Researcher: This site on a polyketide synthase mixes hydrophobic side chains with charged groups and exposed loop backbone. A nanobody has to cover the greasy parts without leaving buried polar atoms short of partners.

The target is: MHHALIVARMAPQSAQDIAGVFAASDRGELPHLVGVTQRSLFQFGDVYMHFIEAEQDPGPAIAKVTGHPEFVDISRKLEAYVSPYDPQTWRSPRDAMARCFYHWERD

The starting nanobody is: QWQLVESGGGLVQAGGSLRLSCTASGFDIEFFFTGWYRQTAGNEREWVAFIDPEGETKYADSVKGRFTISRDNAKNTVYLQMNSLKPEDTAVYYCAARDALVFRTSWGQGTPVTVSS

This is the structural model for those sequences.
Amino acid sequence: MHHALIVARMAPQSAQDIAGVFAASDRGELPHLVGVTQRSLFQFGDVYMHFIEAEQDPGPAIAKVTGHPEFVDISRKLEAYVSPYDPQTWRSPRDAMARCFYHWERD
Amino acid sequence: QWQLVESGGGLVQAGGSLRLSCTASGFDIEFFFTGWYRQTAGNEREWVAFIDPEGETKYADSVKGRFTISRDNAKNTVYLQMNSLKPEDTAVYYCAARDALVFRTSWGQGTPVTVSS
Repeated sequence: MHHALIVARMAPQSAQDIAGVFAASDRGELPHLVGVTQRSLFQFGDVYMHFIEAEQDPGPAIAKVTGHPEFVDISRKLEAYVSPYDPQTWRSPRDAMARCFYHWERD
Repeated sequence: QWQLVESGGGLVQAGGSLRLSCTASGFDIEFFFTGWYRQTAGNEREWVAFIDPEGETKYADSVKGRFTISRDNAKNTVYLQMNSLKPEDTAVYYCAARDALVFRTSWGQGTPVTVSS
């Protein structure tokens, strides 16, 4: 299993709106196309944190579906709520991915 | 800060060719889903072509075999090579770059293309 944590900014009152967009999309094709097995969204103040567990590396897999109609739809809706964590240092999608610097797992 | 600037549009006779360019500043185009759209007066923008971060391309049926999208990462630029142009290709062409993780879409200003019969 692969894990990713995406970190960004979010509009302070948008948690339910964001959750609604993902809840609708998660009933569609995108989770299967990307291989997502778990999605969790967290807010801390205006910080947006998006945890993904997937059967494959979620970065490349998400990139391949960016043109899919369902993805275009969620992207248009979420653009109002989500933005780069630090606009001055953000130059690519990878700048939104948290660095995992410790992992422990019970067998 | 994040900008896309299109260039290369103009007037061309049917059967001719044009090369559109889309240069990014403020971000690294290589890592974005980048596409070309076109719009005629009174209509919604229609998708034409895209290139993903891995270099894979897709085309609308109306342009397959005539248009080629490509990317030059050193110049931070995406191109649309348009061959065998038809009058129905007349439109304003827009470049767009989409981030899949924080949902930003950057649009260029548009570059007009007119194909005369």

How do they meet?

Modeller: All structures and binding effects here are computed, not measured. Numbering runs sequentially along each chain, with no antibody scheme. In the binder's CDR3, Leu101 lies among target Ile6, Ile62, Pro93 and Met97, while Val102 and Phe103 cover neighbouring hydrophobic surface. CDR1 meets the target's Trp90 to Pro93 stretch.

Researcher: Give me a call on F32Y, A100P and V102M together: keep, cut, or indifferent?

Modeller: Cut; predicted binding worsens greatly. Binder Phe32 and Val102 originally flank target Trp90, and Ala100 touches target Phe71. The candidate cannot be placed reliably, so there are no new contacts to identify a culprit.

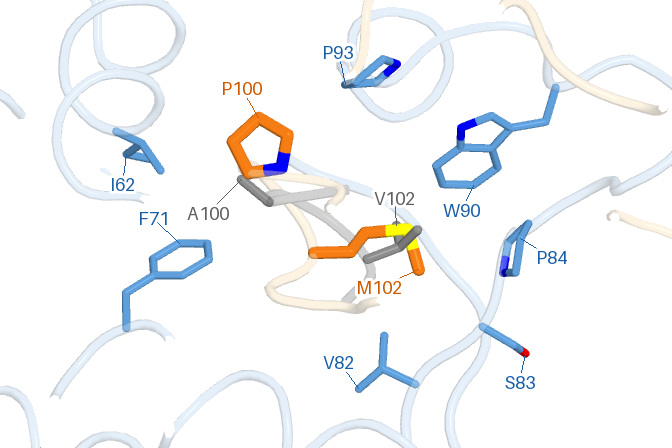
V102M and A100P near target Phe71, Pro84 and Trp90, with old side chains gray, new ones orange and target residues blue. Each close-up shows one of several predicted models, with close polar atoms joined by dashes; the text goes by what most predictions agree on, which may be fewer bonds.

Researcher: Is the effect of F33N, D52I and R104I on affinity positive, negative, or null?

Modeller: Strongly negative, in the prediction. Before the changes, Phe33 rests on target Thr66 and Gly67, Asp52 grazes target Ala63, and Arg104 leans on target Pro84. Afterwards no dependable arrangement emerges, leaving the cause open.

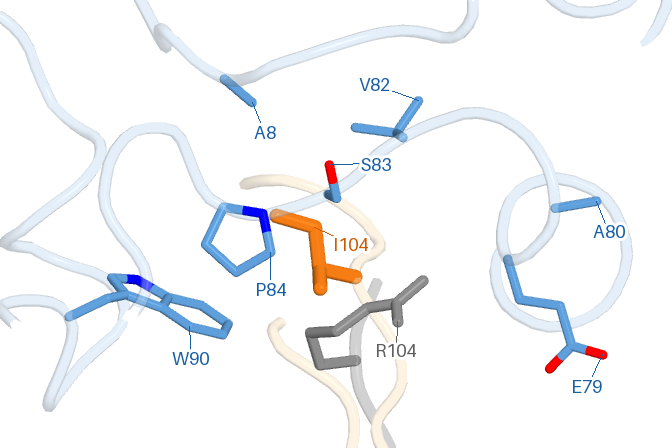
R104I beside target Ser83, Pro84 and Trp90.

Researcher: If D52W and L101Y were the only differences from the running best, would binding remain the same?

Modeller: No, it is predicted to decrease. Tyr101 keeps leucine's neighbours. Trp52 goes beyond aspartate's light touch, lying against target Ala63 and Lys64 and hydrogen-bonding to the Ala63 backbone. Other contacts appear too, although binder Thr105 loses its backbone hydrogen bond to target Glu79. These contacts do not clearly explain the decline.

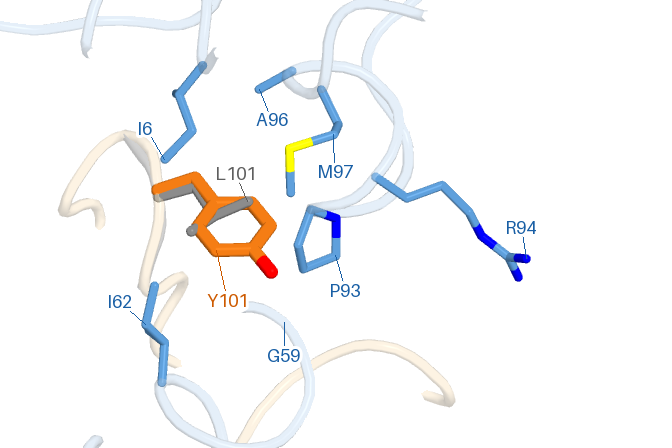
L101Y among target Ile6, Ile62, Pro93 and Met97.

Researcher: Would the variant with D28I and L101Y bind less well than the running best?

Modeller: No, it is expected to bind better, and becomes the running best. Ile28 trades a salt bridge with target Arg91 for packing against it, while their backbone hydrogen bond survives. Tyr101 again occupies leucine's pocket. Since the previous candidate also has that tyrosine, the difference between them lies at binder positions 28 and 52; tyrosine's own contribution is unresolved.

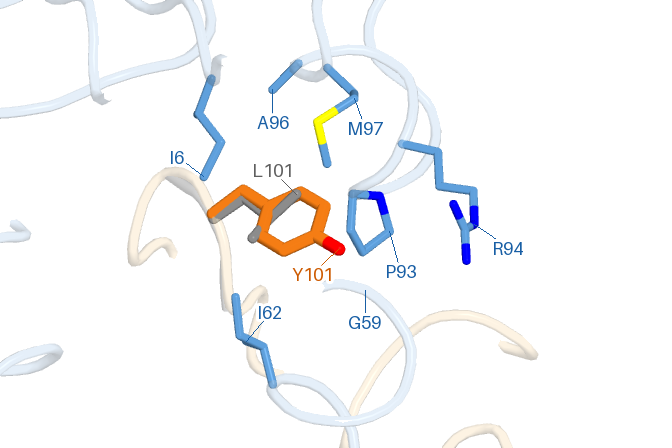
L101Y with target Ile6, Gly59, Ile62 and Met97.

Researcher: Would I28Y, R98E and V102Y count as affinity-maturing changes?

Modeller: No, they sharply erode predicted affinity, leaving no trustworthy pose. In the running best, Ile28 meets target Arg91, Arg98 meets target Phe71 and Val72, and Val102 sits against target Ser83, Pro84 and Trp90. Crowding by the rings or the charge reversal could be responsible.

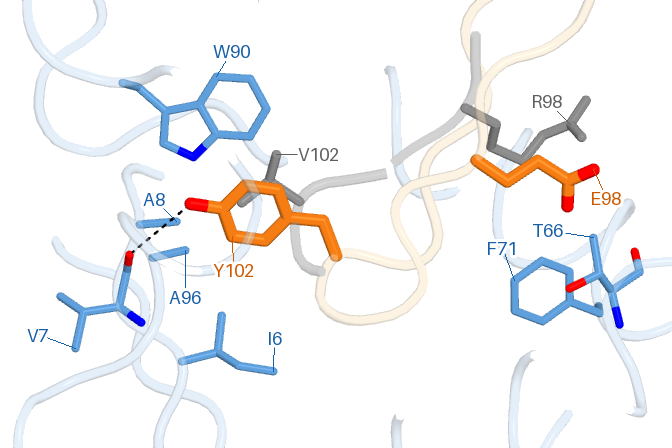
V102Y and R98E near target Ala8, Phe71 and Trp90.

Researcher: Is F32Q with K58Q an upgrade?

Modeller: Yes, a predicted upgrade, and both carry forward. Phe32 lies along target Trp90 to Pro93, whereas Gln32 only brushes that stretch. Gln58 grazes target Gly67, where lysine has no steady contact. Binder Phe27 gains target Trp90 and Ile28 shifts its packing to target Ser92, so CDR1 may settle better without the ring, though some contacts are also lost.

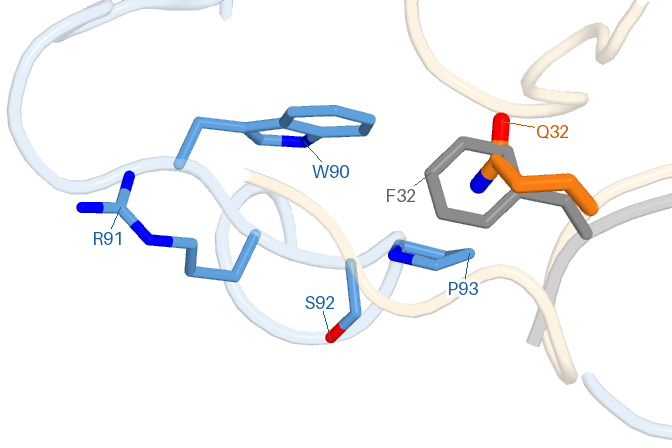
F32Q beside target Trp90, Arg91, Ser92 and Pro93.

Researcher: Keep, cut, or indifferent on D52M, Y101I and F103P?

Modeller: Cut; modelled binding is far worse, with no reliable placement. Asp52 is peripheral, but Tyr101 fills the pocket and Phe103 covers target Ser75, Leu78 and Val82. Removing both rings plausibly strips away hydrophobic contact, and proline may also distort the loop.

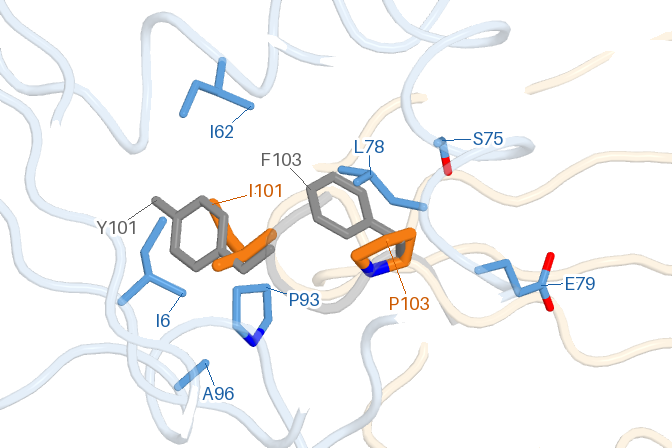
Y101I and F103P near target Ile6, Ile62, Ser75 and Leu78.

Researcher: Is the effect of F33L positive, negative, or null?

Modeller: Positive for predicted affinity, so Leu33 stays. It touches target Thr66 and Gly67 just as phenylalanine does. As a lone change it earns the credit, although the unchanged partners give no reason. Perhaps a smaller aliphatic side chain fits this loop more comfortably.

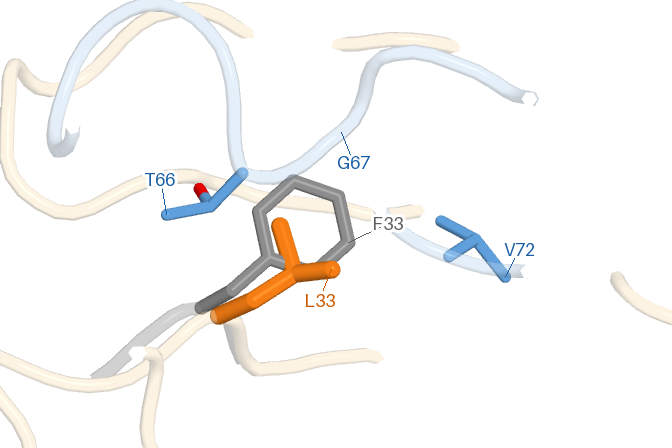
F33L near target Thr66, Gly67 and Val72.

Researcher: With R98Q and T105R as the only differences, would binding remain the same?

Modeller: No, it is computed to increase, and both are retained. The salt bridge to target Glu79 passes from binder position 98 to Arg105, replacing threonine's hydrogen bond. Gln98 stays against target Ser75 and hydrogen-bonds to its backbone and to Glu79. The pair seems to satisfy this helix's polar groups more fully.

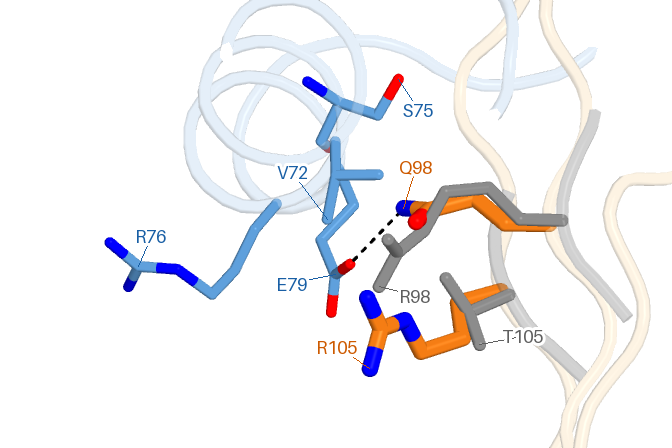
R98Q and T105R beside target Ser75, Arg76 and Glu79.

Researcher: Would a candidate with T34V, D52L and A100P bind less well?

Modeller: No, better by prediction, and all three join the running best. Leu52 settles against target Lys64 and Gly67, where aspartate only skims the surface. Pro100 keeps alanine's contact with target Phe71 and adds Thr66 and Pro93, possibly stiffening CDR3 as well. Binder position 34 has no steady contact either way. A100P also appears in an earlier, rejected candidate, so a poor combination need not condemn each member.

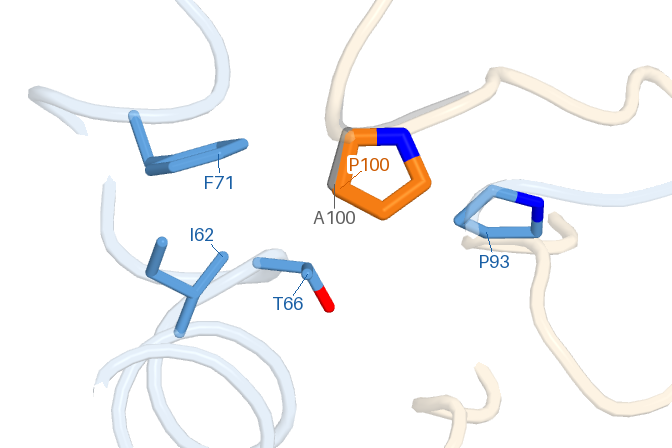
A100P among target Ile62, Thr66, Phe71 and Pro93.

Researcher: Would Y101I with R105N mature affinity?

Modeller: No, it erodes modelled affinity severely. Ile101 remains in the pocket but no longer reaches target Ile62. Asn105 offers target Glu79 a hydrogen bond in place of a salt bridge. Binder Trp2 and Tyr37 also lose hydrogen bonds. An underfilled pocket and the missing charge pair are both plausible causes.

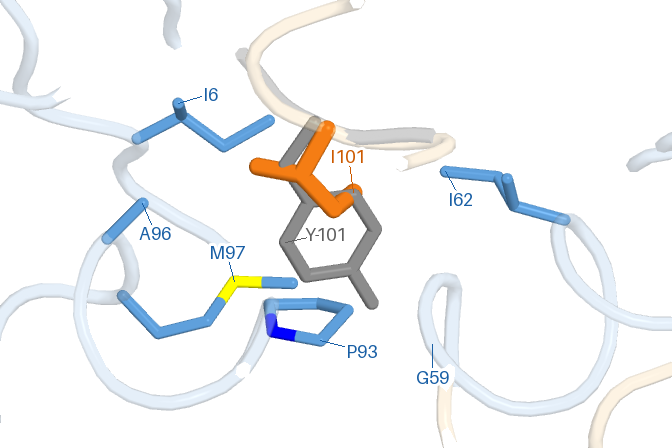
Y101I among target Ile6, Ile62, Pro93 and Met97.

Researcher: Is I28D with L52N an upgrade?

Modeller: No, more of a sidegrade in predicted binding, so the running best stands. Asp28 loses isoleucine's contact with target Ser92 but keeps the backbone bond to Arg91. Asn52 exchanges leucine's packing for a hydrogen bond to the backbone of target Lys64. Both positions may accept polar residues, unless opposing effects cancel.

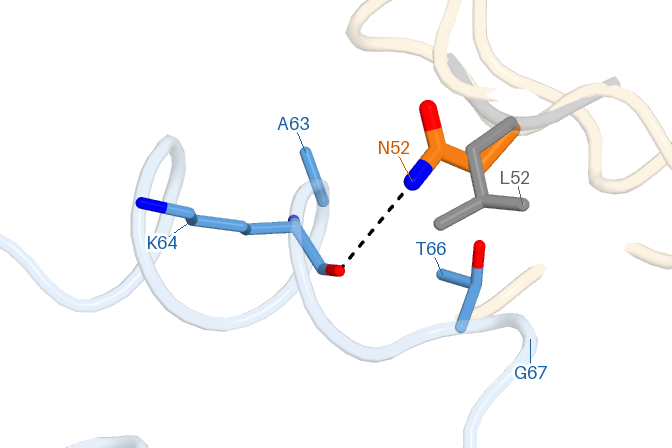
L52N beside target Ala63, Lys64, Thr66 and Gly67.

Researcher: What is the call on P53F and D99F: keep, cut, or indifferent?

Modeller: Cut; expected binding falls steeply. Pro53 normally touches target Thr66, and Asp99 nestles against target Trp90 and Pro93. The rings may be too bulky or may reshape the loops, but without a credible pose that is conjecture.

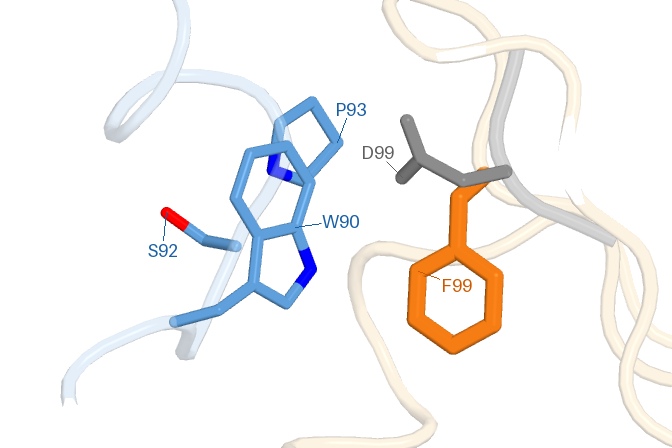
D99F near target Trp90, Ser92 and Pro93.

Researcher: Are E54F, V102T and R104K together positive, negative, or null?

Modeller: Negative for computed affinity. Phe54 adds target Pro60 to glutamate's Ala63 and Lys64 contacts, and Lys104 keeps arginine's contact with target Pro84. Thr102 holds target Pro84 and gains Ser83, but loses Ala8 and Trp90. Threonine is shaped like valine, so its hydroxyl may be what suits this hydrophobic spot poorly, though that change is not isolated.

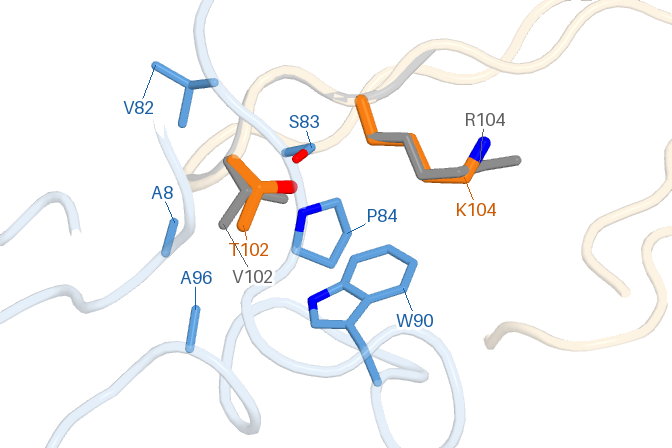
V102T and R104K near target Ala8, Pro84 and Trp90.

Researcher: If E54G were the only difference, would binding remain the same?

Modeller: Yes, about the same in the prediction, and Glu54 is retained. Glycine gives up the contacts with target Ala63 and Lys64, and binder Tyr37 loses its hydrogen bond to target Arg76. Those interactions apparently contribute little.

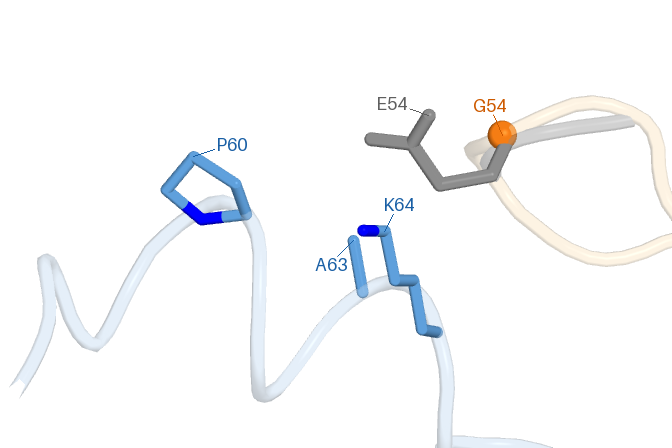
E54G near target Pro60, Ala63 and Lys64.

Researcher: Would the variant with Q32Y and E54L bind less well than the running best?

Modeller: Yes, far less well, as modelled. Leu54 keeps glutamate's neighbours. Unlike the lightly touching glutamine, Tyr32 presses on target Ser92 and Pro93 and hydrogen-bonds to the backbone of Arg91 and Ser92. Meanwhile binder Trp2 loses target Pro84 and Pro87, and Ile28 loses target Ser92. The local gains may come at the expense of the wider fit.

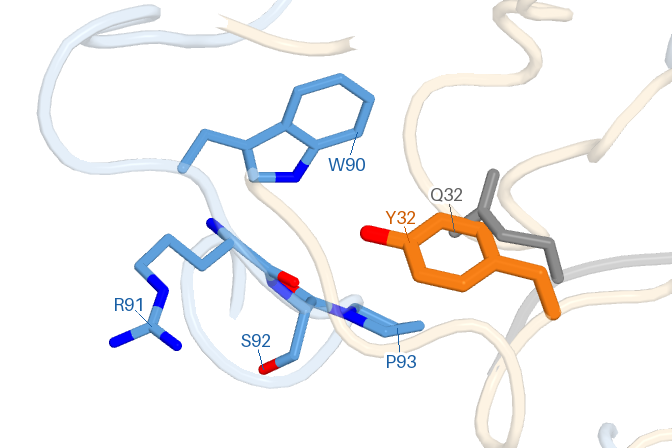
Q32Y beside target Trp90, Arg91, Ser92 and Pro93.

Researcher: Which design is best overall?

Modeller: The one carrying D28I, F32Q, F33L, T34V, D52L, K58Q, R98Q, A100P, L101Y and T105R. It is predicted to bind far better than the start, with a confidently modelled interface.

Its sequence is: QWQLVESGGGLVQAGGSLRLSCTASGFIIEFQLVGWYRQTAGNEREWVAFILPEGETQYADSVKGRFTISRDNAKNTVYLQMNSLKPEDTAVYYCAAQDPYVFRRSWGQGTPVTVSS

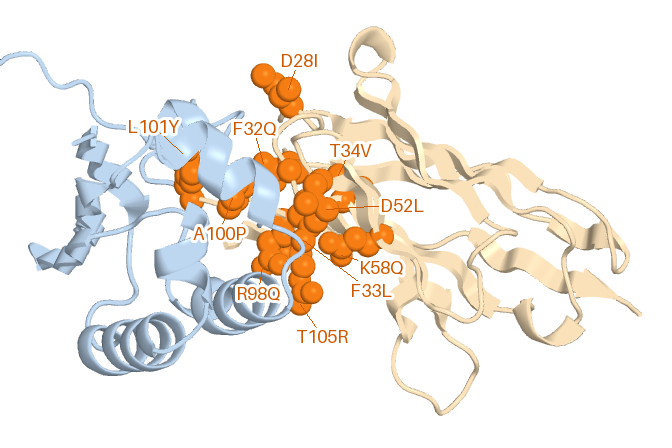
The whole final complex, with the target pale blue, the binder pale orange and side chains that differ from the start as orange spheres.

Researcher: What does this target want from a binder?

Modeller: The predictions favor a hydrophobic CDR3 core: Pro100 against target Phe71, a side chain at 101 that reaches target Ile62, Val102 against target Trp90, and Phe103 over target Leu78 and Val82. Beside that core, they favor Gln98 and Arg105 as polar partners for target Glu79.

The target's Pro84 to Pro93 stretch is held by binder Trp2, Phe27, Phe31 and the backbone of position 28. Leucine is preferred to phenylalanine at binder position 33, while 52 appears to accept leucine or asparagine and 54 needs no side chain.

The predictions disfavor candidates with tyrosine at 32, isoleucine at 101, proline at 103, phenylalanines at 53 and 99, or larger or more polar replacements for Val102. Each of those warnings comes from combined changes, so none is pinned on a single residue.